# Designing a helical minibinder for a GatB/YqeY domain protein

One tyrosine stands out at this site, the only aromatic residue on a largely helical surface of mostly charged and polar side chains. It belongs to the target, a bacterial GatB/YqeY domain-containing protein, which is paired here with an 88-residue minibinder.

Target sequence: MSDSILDRVKQDLTDAMKAQDDVRRRALRSLRAALANKEIAKRRAGGDSSLEEQEELAVVQKQVKQRRDSIEQYEEADRDDLAQKEREEIEVLEDYLPDRLSEEELAERLDTIIDDVGATSMADMGPVMGRAMDELRGRVDGNRVREMVQDRLSD

Starting binder: SPPTPRERRAGYTPEARQIVVELRVGLREIEQGAQDIGDSPLTDSAIAIDERLEALVAAFPFSDEGARELLREHRRLMREFRRALAAQ

This is the structural model for those sequences.
Amino acid sequence: MSDSILDRVKQDLTDAMKAQDDVRRRALRSLRAALANKEIAKRRAGGDSSLEEQEELAVVQKQVKQRRDSIEQYEEADRDDLAQKEREEIEVLEDYLPDRLSEEELAERLDTIIDDVGATSMADMGPVMGRAMDELRGRVDGNRVREMVQDRLSD
Amino acid sequence: SPPTPRERRAGYTPEARQIVVELRVGLREIEQGAQDIGDSPLTDSAIAIDERLEALVAAFPFSDEGARELLREHRRLMREFRRALAAQ
């Protein structure tokens, strides 16, 4: 039986505290708290207190989604400083997602998206990026996606 | 079909945007701090407000009155949190 995400987070949080890595500490404390709260809720419902792998993954995905939503709201409020902090934490959390897309898989998905949108130029960048992030959230680096889409739409 | 998250946020007033920012920042602080001191009621209260915030931002149209009500509850919770920290 491999270690649970919660077990990994506890160890990694200890390491982050020793290294004085503020970004990792903040992200992992939030994830540990979210996992612990999910366990408590499961026990209150009369179940086993241990989370199954799929339940843990759902918690991680929710943590990433919340930060992505916050980034959009912070940027719309002209708070790029807060948005940047959220981006840094997302990078930490994404290490706990088991199946990030490979470069090859991402390229295939972006080619499909570009074809489906009918995109042919940089004027189509917005619609392509919107759909790509909507479909691939939590599994890809947004900067990398932007670079790959730009490469495909530039002529 | 339902509006996208971006389409929903296009209708926010400047006040609504600032309320959402204050809630996001403050709830992150309370959740982490209450967990650090082991205060389960504070942690539960922060989670409940955070869930209501998610519902608020998902709603269409955005409810300014709902946002102000949630902000008042959040500020009350922040005062409780600060008192709990001072008691440490």
């Amino acid at each position: 039986m491999s270690d649970s995400i919660l077990d990994r987070v506890k160890q990694d949080l200890t390491d982050a505290m020793k290294a004085q890595d503020d970004v990792r500490r903040r992200a992992l404390r939030s994830l540990r708290a979210a996992l612990a709260n999910k366990e408590i809720a499961k026990r209150r419902a009369g179940g086993d207190s241990s989370l199954e792998e799929q339940e843990e993954l759902a918690v991680v995905q929710k943590q990433v989604k919340q930060r992505r939503d916050s980034i959009e709201q912070y940027e719309e409020a002209d708070r790029d400083d807060l948005a940047q902090k959220e981006r840094e934490e997302i990078e930490v959390l994404e290490d706990y997602l088991p199946d990030r897309l490979s470069e090859e898989e991402l390229a295939e998905r972006l080619d499909t998206i570009i074809d489906d949108v009918g995109a042919t130029s940089m004027a189509d960048m917005g619609p392509v990026m919107g759909r790509a992030m909507d479909e691939l959230r939590g599994r890809v680096d947004g900067n990398r996606v932007r670079e790959m889409v730009q490469d495909r739409l530039s002529d | 079909s339902p509006p996208t998250p971006r389409e929903r946020r296009a209708g926010y007033t400047p006040e609504a945007r600032q309320i959402v920012v204050e809630l996001r920042v403050g709830l992150r602080e309370i959740e982490q701090g209450a967990q650090d001191i082991g205060d389960s009621p504070l942690t539960d209260s922060a989670i409940a407000i955070d869930e209501r915030l998610e519902a608020l931002v998902a709603a269409f149209p955005f409810s300014d009155e709902g946002a102000r009500e949630l902000l008042r509850e959040h500020r009350r919770l922040m005062r409780e949190f600060r008192r709990a920290l001072a008691a440490q």

All structures and binding outcomes here are computational estimates, and none has been measured. Edits always refer to the binder, and each variant is built from and compared with the reference, the best design so far.

## The second helix and the surface around target Tyr74

Problem: What does Val21Met/Asp50Glu do by lengthening side chains on the second and third helices?

Solution: The pair is predicted to be neutral. Binder Met21 rests against target Tyr74, as valine does. Binder Glu50 hydrogen bonds to target Gln66, which aspartate only grazes. Elsewhere, contacts with target Arg26, Ser30 and Gln73 appear, but the salt bridge from binder Asp44 to target Arg44 disappears. Gains and losses may cancel, and neither edit is kept.

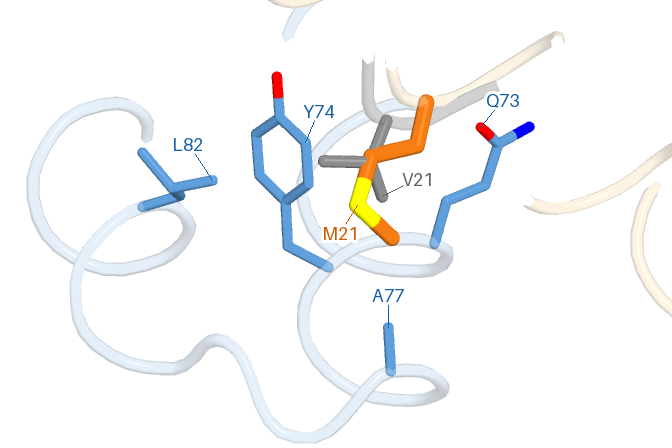
Val21Met near target Tyr74 and Leu82, with the old side chain gray, the new one orange and target residues blue. The close-ups each come from a single predicted structure, whose polar contacts are dashed; the text follows the consensus of the predictions, so the two can differ.

Problem: How does Arg24Glu, a charge reversal on the second helix, fare?

Solution: Predicted affinity falls sharply. In the reference, binder Arg24 lies against target Ser70 and Tyr74 and hydrogen bonds to Gln73. Glutamate is shorter and lacks arginine's hydrogen bond donors, so it probably cannot fill this role. The variant has no reliable modelled placement, leaving its contacts unknown.

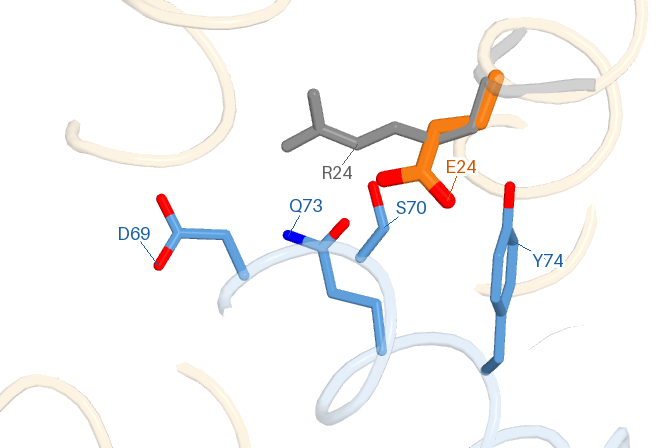
Arg24Glu overlaid on the reference pose, with target Ser70, Gln73 and Tyr74.

Problem: What follows from Arg17Tyr/Ile47Tyr, on the second and third helices?

Solution: The variant underperforms badly in silico. Binder Arg17 originally forms a salt bridge with target Glu76, while binder Ile47 sits against target Asn37. Lost charge pairing or crowding by a larger ring could be responsible, but the new complex is uncertain and neither edit is tested alone.

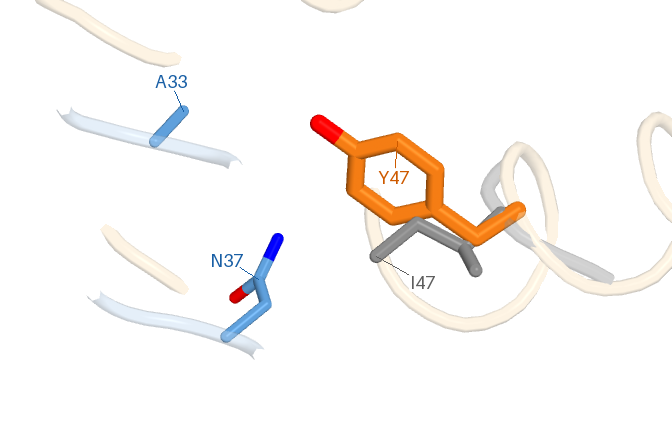
Ile47Tyr superimposed on the reference pose, beside target Ala33 and Asn37.

## The middle and far end of the second helix

Problem: How does the design respond to Arg28Asp?

Solution: It is predicted to bind far worse. Binder Arg28 forms salt bridges with target Glu86 and Glu89, despite lying near the positive target Arg67. Aspartate might seem a good partner for that arginine, yet no dependable binding geometry emerges. The acidic pair appears to matter more.

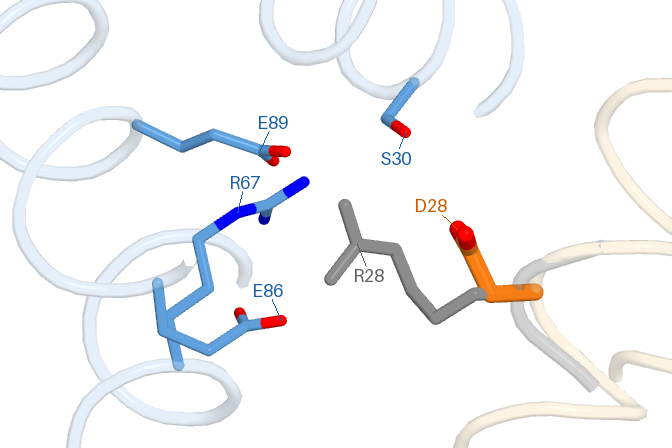
Arg28Asp placed on the reference pose, among target Arg67, Glu86 and Glu89.

Problem: What happens with Arg24Val/Arg28Glu, two edits one helical turn apart?

Solution: The combination is computed to be strongly unfavorable, and its placement is unresolved. Valine probably cannot reproduce binder Arg24's reach toward target Gln73 and Tyr74, and glutamate would bring negative charge toward target Glu86 and Glu89. The share owed to each edit is unknown.

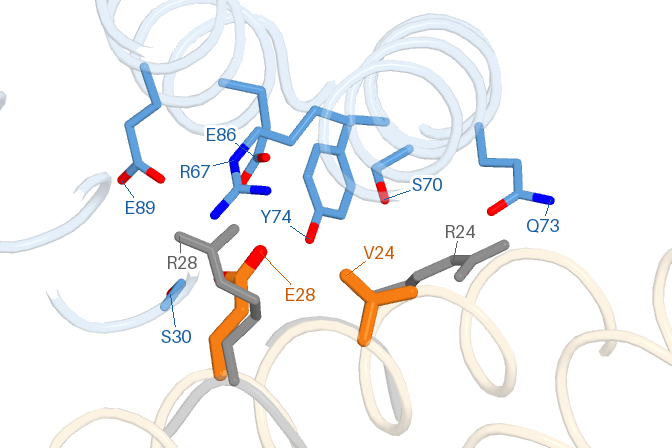
Arg24Val/Arg28Glu on the reference pose, with target Gln73, Tyr74, Glu86 and Glu89.

Problem: What is the effect of trimming two side chains with Arg24Ala/Asp36Ala?

Solution: Predicted affinity drops steeply. Alanine suits a helix, but it can supply neither the hydrogen bond from binder Arg24 to target Gln73 nor the salt bridge from binder Asp36 to target Arg29. Either loss could contribute, although there is no trustworthy model of the new interface.

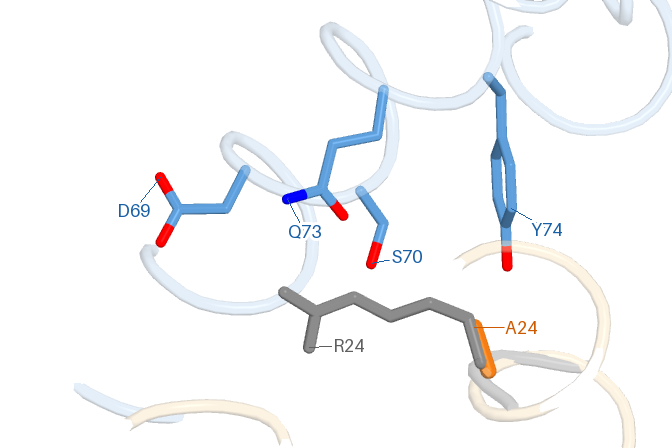
Arg24Ala overlaid on the reference pose, facing target Ser70, Gln73 and Tyr74.

Problem: How does Val25Pro/Ala55Glu, spanning the second and third helices, compare?

Solution: It is predicted to bind worse. Binder Val25 nestles against target Tyr74 and Leu82, whereas binder Ala55 has no lasting target contact. Proline lacks the backbone hydrogen that a helix uses for bonding and may distort this stretch. With the variant's position uncertain, an effect of the glutamate remains possible too.

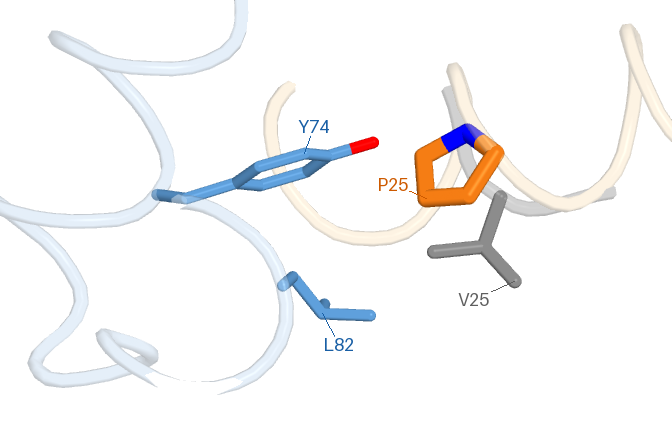
Val25Pro mapped onto the reference pose, beside target Tyr74 and Leu82.

Problem: Where does Arg28Glu/Asp36Gly rank?

Solution: It underperforms by a wide margin in silico, without settling into a clear binding mode. The edits remove the groups that pair binder Arg28 with target Glu86 and Glu89, and binder Asp36 with target Arg29. Glycine may also loosen the helix. The starting design remains the reference.

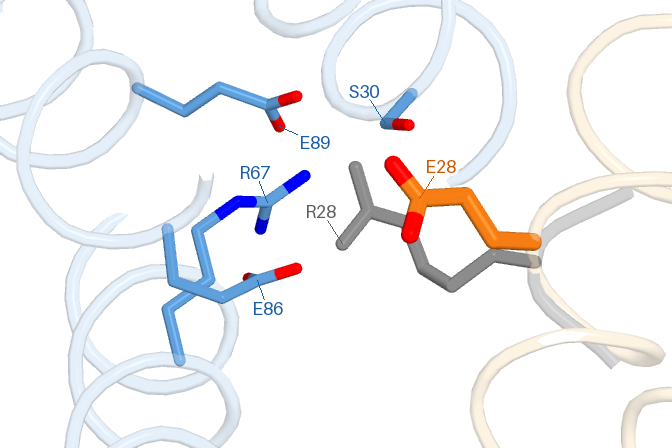
Arg28Glu set on the reference pose, near target Arg67, Glu86 and Glu89.

## The first helix, the loop and the hydrophobic patch

Problem: What does Tyr12Trp do in the loop after the first helix?

Solution: Predicted affinity rises greatly, and this variant becomes the reference. Neither ring holds a steady contact with the target, so the contacts do not explain the gain. Tryptophan might stabilize the loop between binder Arg9 and Arg17, but that is conjecture.

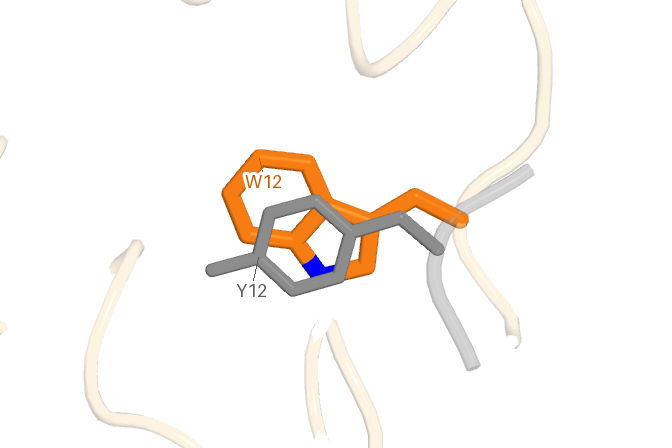
Tyr12Trp, with no target residue close enough to be drawn.

Problem: With binder Trp12 carried forward, what comes of Val25Phe on the second helix?

Solution: The edit is predicted to be strongly deleterious. Valine touches both target Tyr74 and Leu82, but phenylalanine keeps only Leu82. Binder Gln32 shifts from target Ser30 to Arg26, and binder Asp44 and Ile47 lose their respective partners, target Arg44 and Asn37. Such distant losses suggest that the bulky ring displaces the binder.

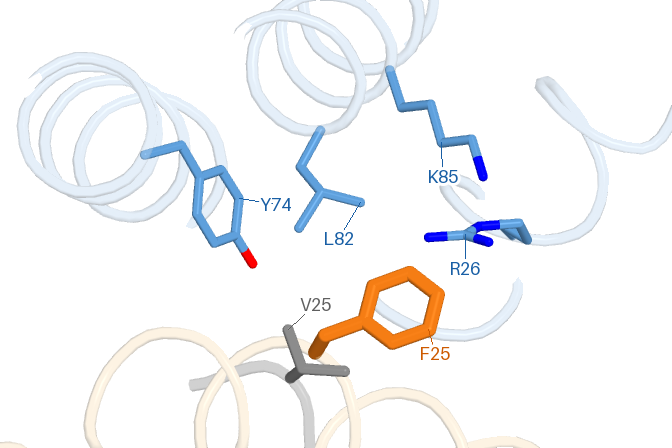
Val25Phe with target Arg26, Tyr74, Leu82 and Lys85.

Problem: How does Arg9Leu, on the first helix, affect the design?

Solution: Predicted affinity falls. Binder Arg9 forms salt bridges with target Glu72 and Glu76. Leucine still fits against both, and against target Gln73, but has no charge to offer. Binder Gln32 gains a hydrogen bond to target Ser30, while binder Arg24 loses contact with target Ser70. Packing alone seems a poor substitute for charge pairing here.

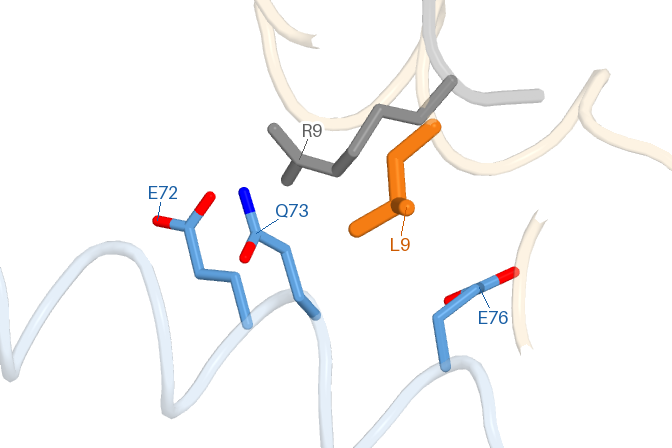
Arg9Leu beside target Glu72, Gln73 and Glu76.

## The second helix between target Tyr74 and Arg29

Problem: What results from introducing two aromatic rings with Arg28Tyr/Asp36Trp?

Solution: The variant is predicted to bind much worse and cannot be placed with confidence. In the current reference, binder Arg28 pairs with target Glu86 and Glu89, and binder Asp36 with target Arg29 and Arg32. Neutral rings cannot form these salt bridges, and their bulk may add to the cost.

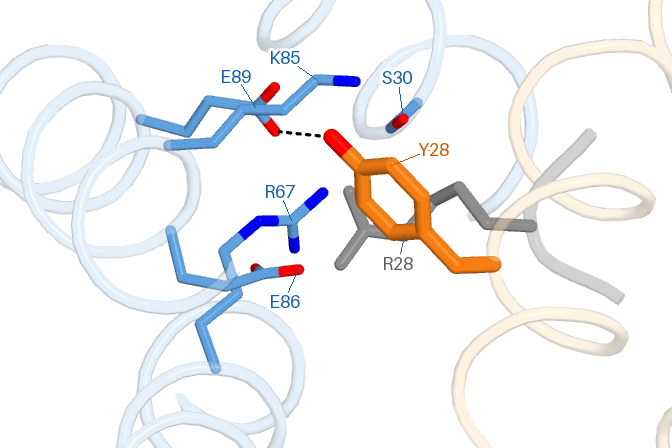
Arg28Tyr with target Arg67, Lys85, Glu86 and Glu89.

Problem: Val25Pro/Pro41Glu adds a proline to the second helix and removes one from the third, with what result?

Solution: The exchange is computed to be highly unfavorable. Binder Pro25 only brushes target Tyr74 and gives up valine's contact with target Leu82. Binder Arg24 also loses its packing against that tyrosine. Binder position 41 has no stable target contact before or after, which points toward the new proline without isolating it.

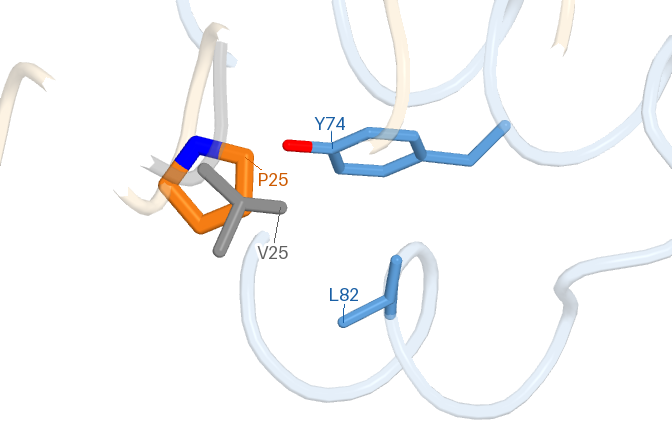
Val25Pro next to target Tyr74 and Leu82.

Problem: How does Gln32Tyr/Val57Thr, on the second and third helices, fare?

Solution: It outperforms the reference in silico, and both edits are carried forward. Binder Gln32 lies against target Arg29 and Ser30. Tyrosine instead spans target Arg26, Ser30 and Glu89, hydrogen bonds to Glu89 and makes a backbone hydrogen bond with Arg29. Binder position 57 just skims target Gln73 in both designs.

Nearby, binder Glu31 gains a hydrogen bond to target Ser30, although the salt bridges to target Glu89 and Arg32 are lost. The tyrosine's broad ring and hydroxyl offer a plausible explanation, but the two edits are not tested separately.

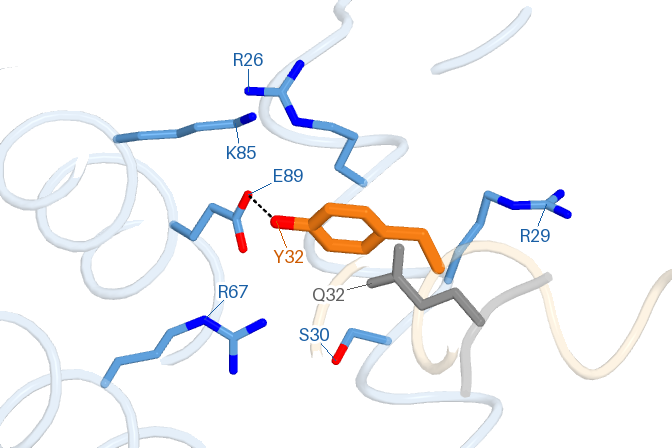
Gln32Tyr among target Arg26, Arg29, Ser30 and Glu89.

Problem: What happens when Glu31Gln/Tyr32Glu moves a negative charge one position along the second helix?

Solution: Predicted affinity is about unchanged, so the reference stays. Binder Gln31 loses glutamate's hydrogen bond to target Ser30 and only grazes target Ala33. Binder Glu32 takes over that bond and forms a salt bridge with target Arg29, while giving up tyrosine's contacts with target Arg26 and Glu89. The bridges from binder Arg28 to target Glu89 and from binder Asp36 to target Arg32 return. One polar network apparently substitutes for another.

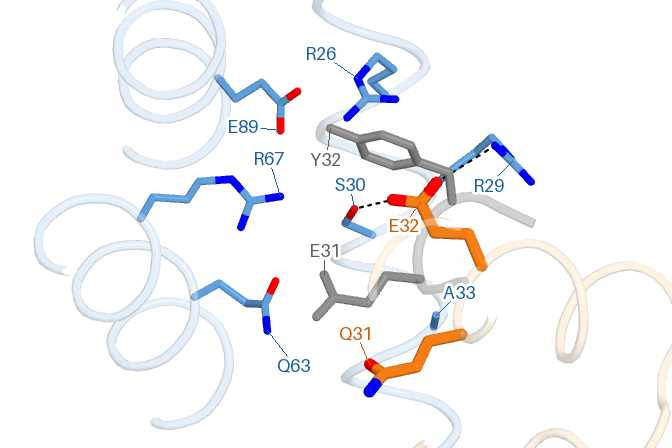
Glu31Gln/Tyr32Glu with target Arg29, Ser30, Ala33 and Glu89.

Problem: What does the hydrophobic edit Arg28Leu do?

Solution: It is predicted to be severely deleterious, and no reliable complex emerges. In this reference, binder Arg28 leans on target Arg67 and forms a salt bridge with target Glu86. Leucine would relieve the like-charge repulsion but forfeit the bridge. Since variants with acidic or aromatic residues here also fall far behind, a long, positive side chain is probably what counts.

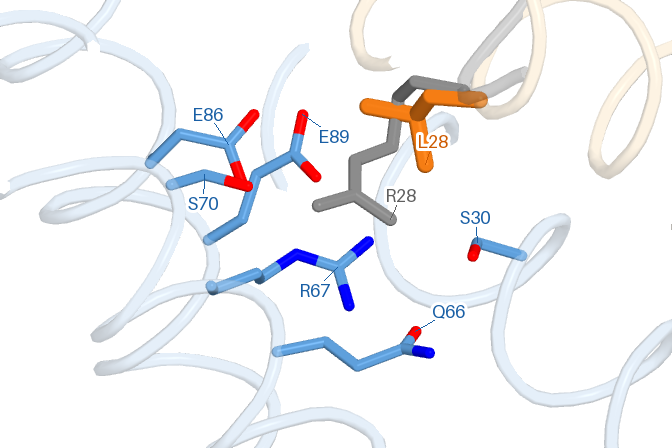
Arg28Leu overlaid on the reference pose, near target Arg67, Glu86 and Glu89.

## The whole interface

The best design overall carries Tyr12Trp/Gln32Tyr/Val57Thr. It is predicted to bind far better than the start, with a confidently modelled interface.

Final binder: SPPTPRERRAGWTPEARQIVVELRVGLREIEYGAQDIGDSPLTDSAIAIDERLEALTAAFPFSDEGARELLREHRRLMREFRRALAAQ

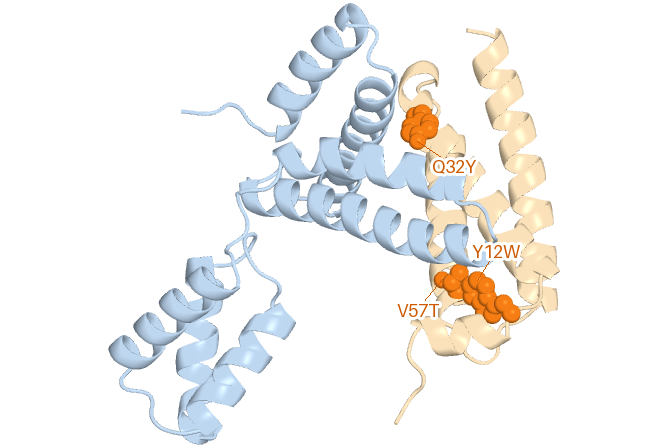
The final complex, with the target pale blue, the binder pale orange and side chains that differ from the start as orange spheres.

The predictions favor an interface centered on the binder's second helix, with Arg24 against target Ser70, Gln73 and Tyr74, Arg28 reaching target Glu86, and a compact hydrophobic Val25 against target Tyr74 and Leu82. Complementary charges flank this center. Binder Arg9 meets target Glu72 and Glu76, binder Arg17 meets target Glu76, and binder Asp36 meets target Arg29, although only the first of these is tested alone.

Tryptophan is favored at binder position 12, even without steady target contact. Binder position 32 accepts tyrosine or glutamate, both hydrogen bonding, in the combinations tried. The predictions argue against removing the positive charge at binder positions 9, 24 or 28, and against placing proline or a bulky ring at position 25.